# Reading a minibinder's interface with an anti-sigma factor antagonist

A single glycine lies in a loop amid the helices of this binding site, a spot without a side chain in an otherwise varied surface of hydrophobic and polar groups. The target is an anti-sigma factor antagonist from Syntrophales, or possibly one domain of it. No binder described here has been made or assayed; all structures and outcomes are computed.

Target sequence: MKVWSKRQKDIVILAVQGRLDAATSPFFEEQVLPMIAAGDKNFLLDLANLDYISSAALRRLLFFAKQAEDRGGRVALLSVQSPILEILDMAGFTQLFAIFTDQEEAIRSF

Starting binder, 70 residues: SSRFMRRVRRLLEQHIRAMRRAGMSDEEIYEYLYMNPEFFDPEVADDPDLRLIRAAVPSFEYLAEARRRQ

A model of the two together, with the target as the first chain:
């Protein structure tokens, strides 16, 4: 699993490649928790290259989103592949997260 | 508490209703949500928000089973 970040306005854009599961979520958290500690609160997760997500990783994503919301920000999702979107929909995450296919639209939503 | 956690609570309530509609007993639902070792860690059990987050994301196998019982 690989994570890259860039910034636009007050938004951290995180591109995630590979798998998010119980084995890889700690690495994701090592990358993002320092950003929250430094005051970042608006996150756009670019999931265009995410191939798999587990229920354990979904729980960690909720905790991440809670931390952002506690600071007055939020987490939004970008470019979710169809198999992953079906998982998110089955878990009810489409009710919890704004999901976009266009990065500029997503950035304007913050 | 946050707006986000209220939405997470609503999601959990929806999942519980779906499990009941699928015929799961209260004991089966309780075991799935709170007694599954994956969803319960005694070291963090005192945080109500973490407990809610853990309960709100049932495993896909249990969700699929609950839907088939409808």
């Amino acid at each position: 699993m690989k994570v890259w970040s860039k910034r636009q306005k007050d938004i951290v854009i995180l591109a995630v490649q590979g798998r998010l599961d119980a084995a890889t979520s700690p690495f994701f958290e090592e990358q993002v928790l320092p950003m929250i500690a430094a005051g970042d609160k608006n996150f756009l997760l670019d999931l265009a290259n995410l191939d798999y997500i587990s229920s354990a990783a979904l729980r960690r994503l909720l905790f991440f989103a809670k931390q952002a919301e506690d600071r007055g920000g939020r987490v939004a999702l970008l470019s979710v592949q169809s198999p992953i979107l079906e998982i998110l929909d089955m878990a009810g995450f489409t009710q919890l997260f704004a999901i976009f296919t266009d990065q500029e639209e997503a950035i304007r939503s913050f | 508490s946050s707006r986000f956690m209220r939405r997470v609570r609503r999601l959990l309530e929806q999942h519980i209703r779906a499990m009941r509609r699928a015929g799961m007993s209260d004991e089966e639902i309780y075991e799935y949500l709170y007694m599954n070792p994956e969803f319960f860690d005694p070291e963090v059990a005192d945080d109500p928000d973490l407990r809610l987050i853990r309960a709100a994301v049932p495993s896909f196998e249990y969700l699929a089973e609950a839907r088939r019982r409808q």

The binder meets the target mainly through its first and fourth helices. The first runs from target K66 and E69 toward the glycine, G92, while the fourth covers target R59, L62 and M90. Each design modifies the running best, initially the starting binder, and is compared with it. Residues belong to the binder unless labelled as the target's.

## 1. A64L

Replacing A64 with leucine leaves the modelled interface about as good as before. The alanine, in the fourth helix, has no steady contact, whereas leucine reaches target M90. The hydrophobic pairing brings no evident benefit here, and the starting binder stays.

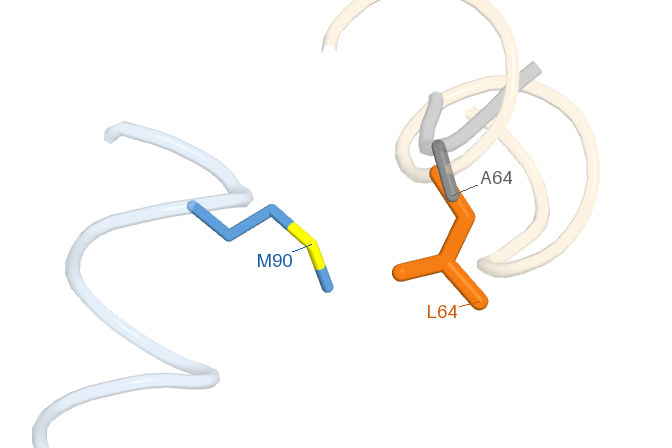
A64L beside target M90, with the old side chain in gray, the new one in orange and the target in blue. Dashes in these pictures mark polar contacts in a single prediction; some don't hold up in repeat predictions, and the text doesn't count them.

## 2. E38D

E38D is expected neither to help nor to hurt. This loop glutamate forms a hydrogen bond with target S55 and a salt bridge with target R59; the shorter aspartate only grazes the arginine. Those bonds therefore appear dispensable, and the running best is unchanged.

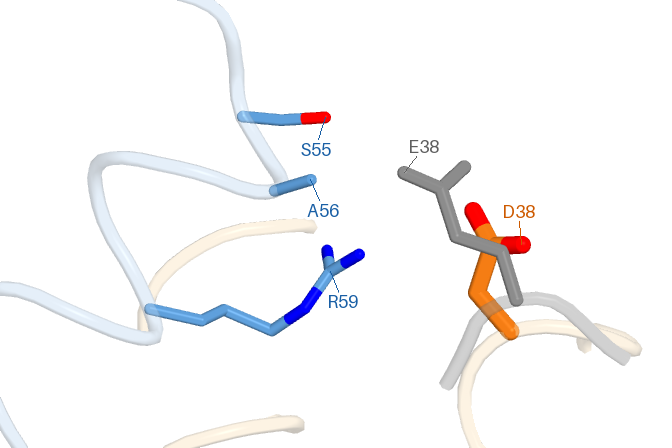
E38D with target S55, A56 and R59.

## 3. M5Y and L50M

With M5Y and L50M, the modelled interface deteriorates sharply. M5, in the first helix, had rested on target K66, and L50, in the fourth, on target F63. The variant cannot be placed on the target with confidence, so its contacts offer no explanation. Neither replacement is kept.

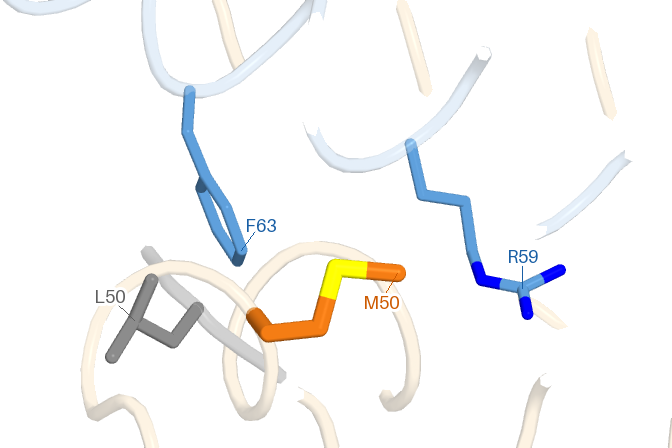
L50M with target R59 and F63.

## 4. A56V and R67Y

Together, A56V and R67Y are expected to help, and this design becomes the running best. Both lie in the fourth helix. Valine reaches target L62 and F93, where alanine had no steady contact. Arginine had only brushed target M90, but tyrosine lies against it and target E86, and hydrogen-bonds to the glutamate. A ring tipped with a hydroxyl plausibly suits these mixed neighbors.

Elsewhere, V8 gains target L96 and F60 gains target A91 and F93, while I53, R54 and V57 lose some packing. The benefit cannot be assigned to either replacement alone.

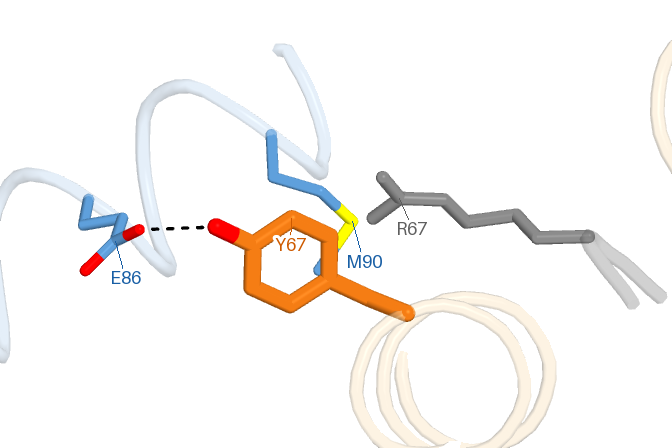
R67Y with target E86 and M90, the old binder laid onto the new pose.

## 5. V56M and L63N

The modelled interface deteriorates when V56M is combined with L63N, so both are dropped. Methionine retains the valine's contact with target L62 but loses target F93. Further along the fourth helix, asparagine gives up the leucine's faint touch on target M90. Reduced hydrophobic packing at either position could be responsible.

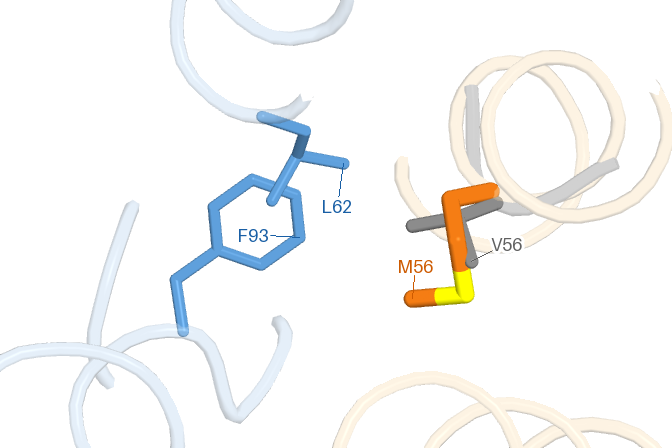
V56M with target L62 and F93.

## 6. Q14E and D49P

Q14E with D49P is expected to hurt, and the running best stands. In the first helix, glutamate preserves the hydrogen bond to target Q95. In the fourth, proline loses the aspartate's salt bridge and most of its packing with target K66, the more visible cost of the pair. New contacts, including D41 on target R59, L50 on target K66 and a salt bridge from E43 to target R60, evidently do not compensate.

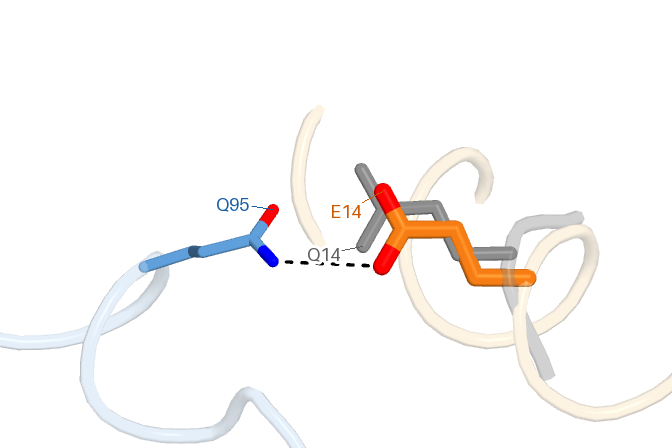
Q14E with target Q95.

## 7. A22L

A22L makes no appreciable difference to the modelled interface and is not retained. Neither alanine nor leucine has a steady target contact from this first-helix position, so the added hydrophobic surface seems to go unused.

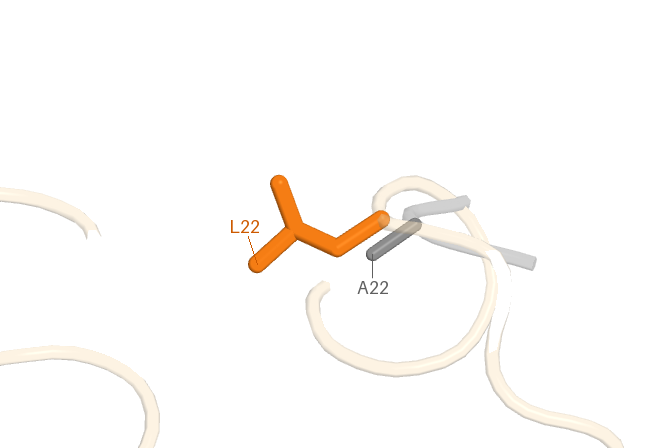
A22L, with no target residue near enough to be drawn.

## 8. P58L and A64L

When P58L accompanies A64L, the modelled interface improves, and both are carried forward. L64 packs against target M90, which the alanine scarcely reached. Position 58 has no steady contact before or after, although removing a proline may favor a more regular fourth helix. A64L alone was neutral in the starting binder, but the background has since changed, so the gain could come from either replacement or both.

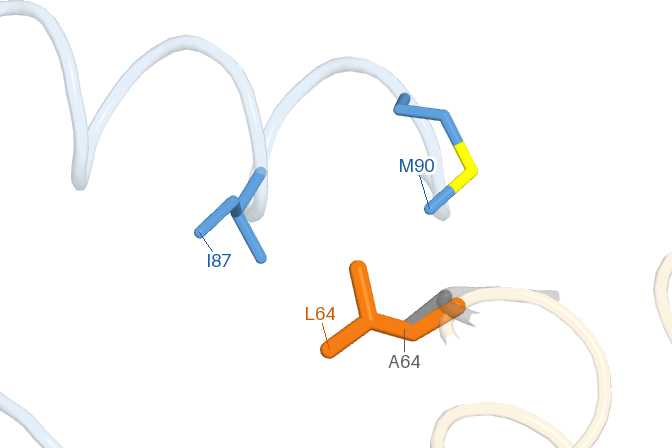
A64L with target I87 and M90.

## 9. F4K and R54M

The pair F4K and R54M is expected to hurt severely and is discarded. F4, in the first helix, had spread across target L62, A65, K66, E69 and L96, whereas R54, in the fourth, only skimmed target R59. The variant has no reliable modelled placement. Exchanging a well-packed ring for a charged chain is a plausible cause, but it is not isolated.

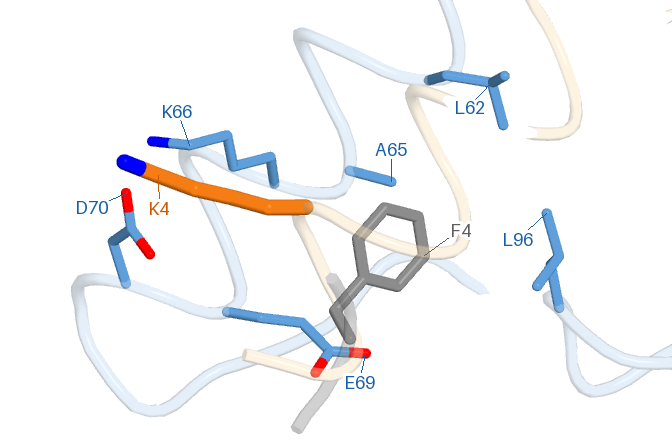
F4K with target L62, A65, K66, E69, D70 and L96, the variant laid onto the earlier design's pose.

## 10. L11H and F39R

Under L11H and F39R, the modelled interface deteriorates greatly, and the running best remains. From the first helix, L11 covers target G92, F93 and L96; the more polar histidine keeps only the glycine. F60 also loses target F93. Loop position 39 has no steady target contact with either side chain, though an effect on the binder's fold cannot be excluded.

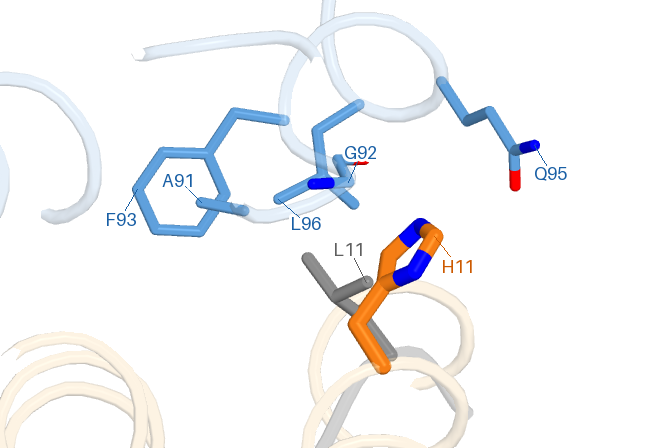
L11H with target A91, G92, F93, Q95 and L96.

## 11. L11W and L63F

L11W together with L63F is expected to do considerable harm, and neither is adopted. Tryptophan keeps the leucine's partners, adds target L62 and A91, and hydrogen-bonds to the latter's backbone. Position 63 makes no steady contact either way. However, V56 and F60 lose target F93, and L64 loses target M90. The extra bulk may enrich one residue's contacts while displacing the fourth helix.

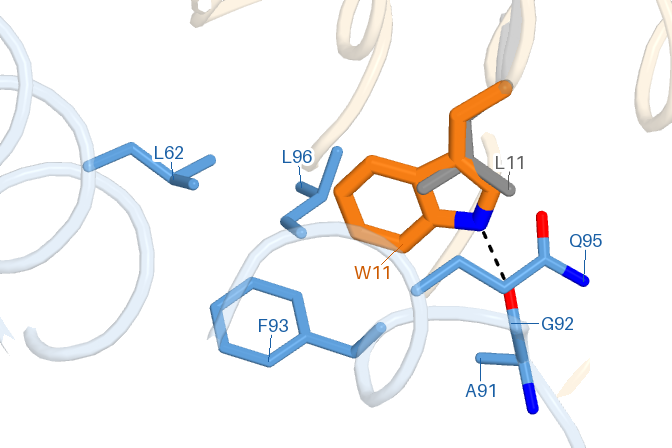
L11W with target L62, A91, G92, F93, Q95 and L96.

## 12. L11T and D49W

Combining L11T with D49W makes the modelled interface deteriorate steeply, so this design is set aside. The small threonine retains target F93 but loses target G92 and L96. Tryptophan still lies on target K66 but cannot form the aspartate's salt bridge. Leucine may offer the best-fitting size and hydrophobicity at position 11, although each alternative comes with a second replacement.

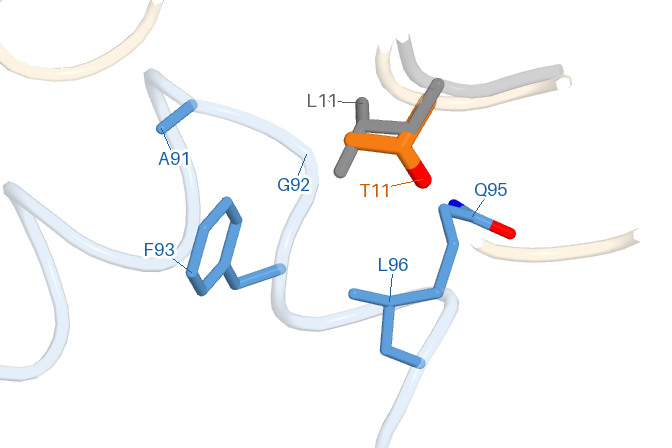
L11T with target A91, G92, F93, Q95 and L96.

## 13. H15Y and F39Y

A large deterioration of the modelled interface follows H15Y and F39Y, which are not kept. In the first helix, tyrosine preserves the histidine's hydrogen bond to the backbone of target A91, but packs on that alanine instead of target F93. F60 loses target F93 too, and position 39 remains without steady contact. Poorer coverage of the target's phenylalanine may contribute.

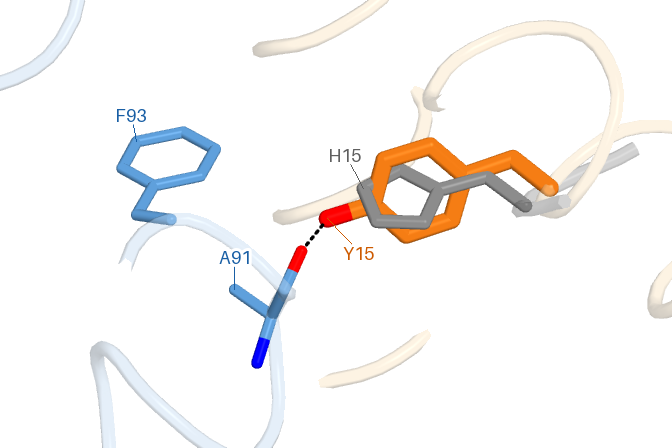
H15Y with target A91 and F93.

## 14. F60L and L63E

Introducing F60L and L63E is expected to hurt badly, leaving the running best in place. L60 holds target A91 and F93 but loses target L58 and I87, which the larger ring reached from the fourth helix. E63, like the leucine, has no steady contact. Lost packing, the new charge or both may account for the decline.

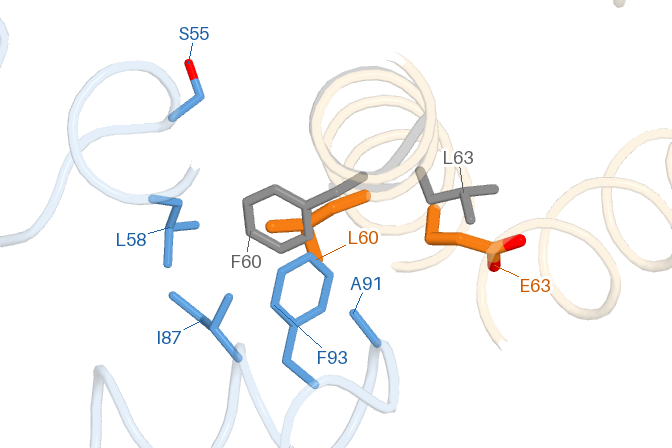
F60L and L63E with target S55, L58, I87, A91 and F93.

## 15. A18R

With A18R the modelled interface improves, giving a new running best. The first-helix alanine had no steady contact; arginine packs on target M90 and hydrogen-bonds to its backbone. A long chain ending in hydrogen-bond donors appears well suited to doing both. F60 also gains target S55, and Y67 renews its packing and hydrogen bond with target E86. These changes all follow from a single replacement.

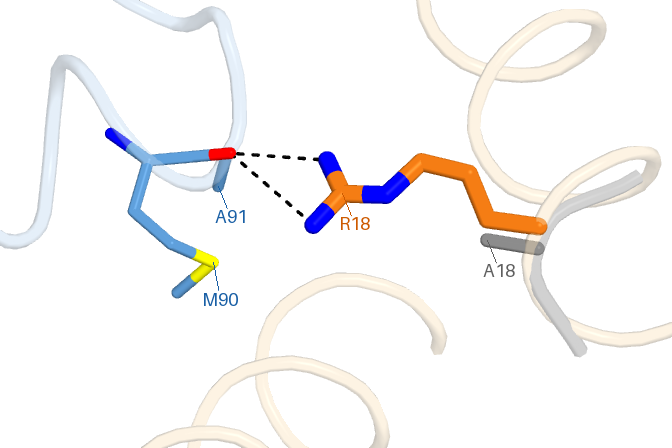
A18R with target M90 and A91.

## 16. L63V

On its own, L63V is expected to hurt and is not carried forward. Valine packs on target M90 and A91, where leucine only just met the methionine. Yet H15 loses target F93, F60 loses target S55, and Y67 no longer packs on target E86. Since the earlier replacements here also occur in poorer designs, leucine may help position its neighbors despite making little direct contact.

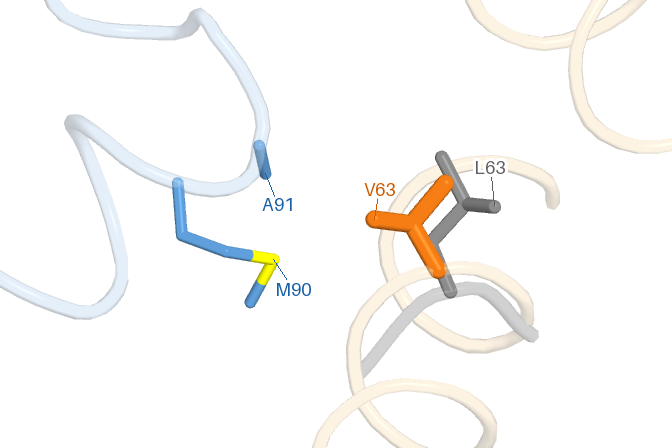
L63V with target M90 and A91.

## 17. R54W and E61Q

The modelled interface is essentially no better or worse with R54W and E61Q, so the running best holds. In the fourth helix, tryptophan packs on target R59 and removes a close approach of positive charges. Glutamine still touches target S55 but loses the glutamate's hydrogen bond, and F60 loses that serine as well. The effects may cancel, or each may be small.

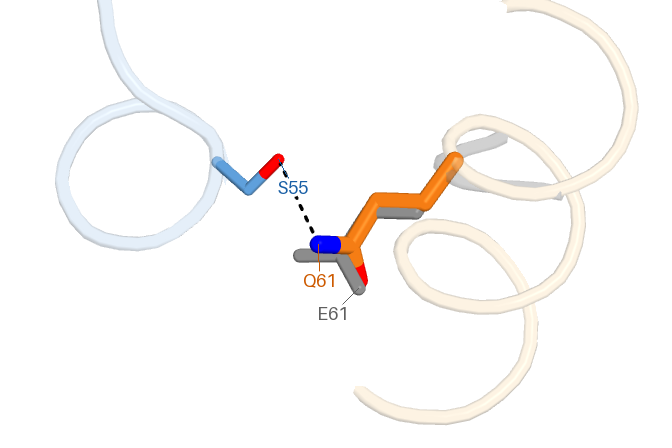
E61Q with target S55.

## 18. F60E

F60E is expected to hurt, and phenylalanine is retained. Glutamate keeps target A91 and F93 but loses target S55, L58 and I87. Y67 also parts from target E86, although R54 moves clear of target R59. As with leucine here, target L58 and I87 lose this partner, suggesting that the ring's reach matters. The decline is smaller than in design 14, which hints that L63E contributed there.

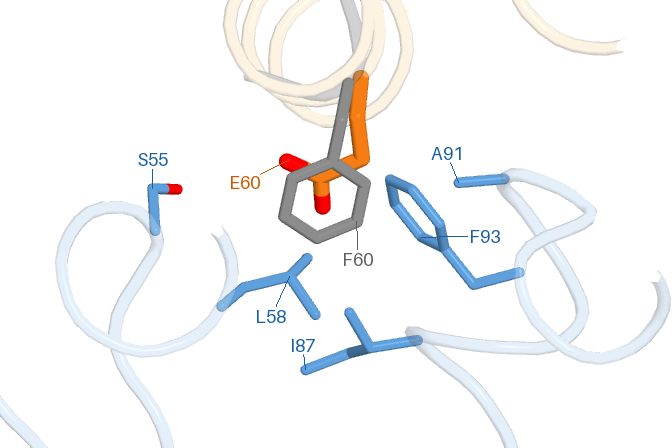
F60E with target S55, L58, I87, A91 and F93.

## 19. F4M and V57L

After F4M and V57L, the modelled interface deteriorates, and both are left out. Methionine keeps target K66 and E69, trades target L62 and A65 for target L96 and F97, and hydrogen-bonds through its backbone to target E69. In the fourth helix, L57 adds target L58 and F93 to the valine's partners, target S55 and R59. Meanwhile H15 loses target F93 and Y67 loses packing on target E86, so the new contacts may come at the expense of the wider fit.

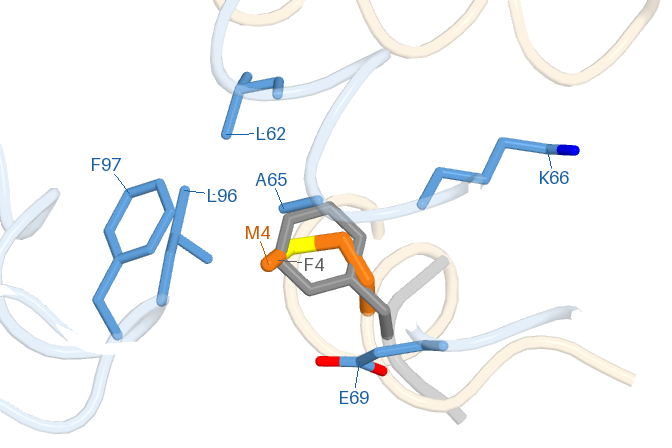
F4M with target L62, A65, K66, E69, L96 and F97.

## The resulting binder

The best binder overall is design 15, carrying A18R, A56V, P58L, A64L and R67Y. Its modelled interface is confidently placed and greatly improved over the start.

Final sequence: SSRFMRRVRRLLEQHIRRMRRAGMSDEEIYEYLYMNPEFFDPEVADDPDLRLIRAVVLSFEYLLEAYRRQ

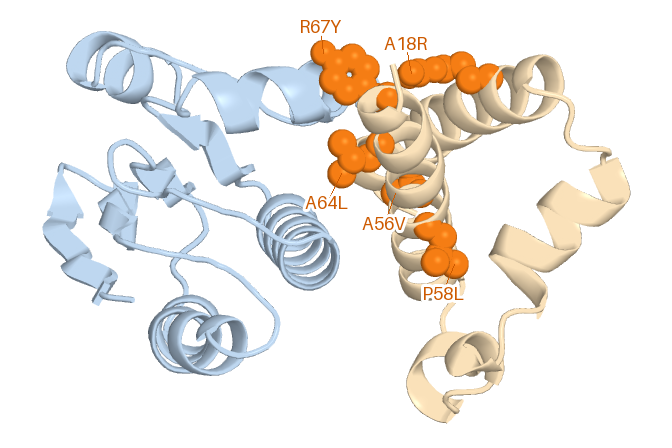
The final complex, with the target in pale blue, the binder in pale orange and the side chains that differ from the start as orange spheres.

## What the predictions favor

The predictions favor hydrophobic side chains of well-matched size at the center: L11 over target G92, F93 and L96, the ring of F60 across target L58, I87, A91 and F93, and F4 against target L62 and A65. L50 and I53 cover target F63, and L64 lies on target I87 and M90. V56 and L58 arrive in improved designs but have no steady final contact, so their roles remain uncertain.

Around this center, the models favor polar groups that reach a partner. R18, the only individually demonstrated gain, bonds to the backbone of target M90. H15 bonds to the backbone of target A91, Y67 to target E86 and Q14 to target Q95, while D49 and R7 pair with the opposite charges of target K66 and E69.

The clearest things to avoid are glutamate at position 60 and valine at 63. Paired replacements also caution against polar or oversized residues at 11, a charge at 4, a larger ring at 15 and losing the acid at 49. Above all, the predictions favor preserving the shared packing around target F93 and M90 over adding contacts at any one position.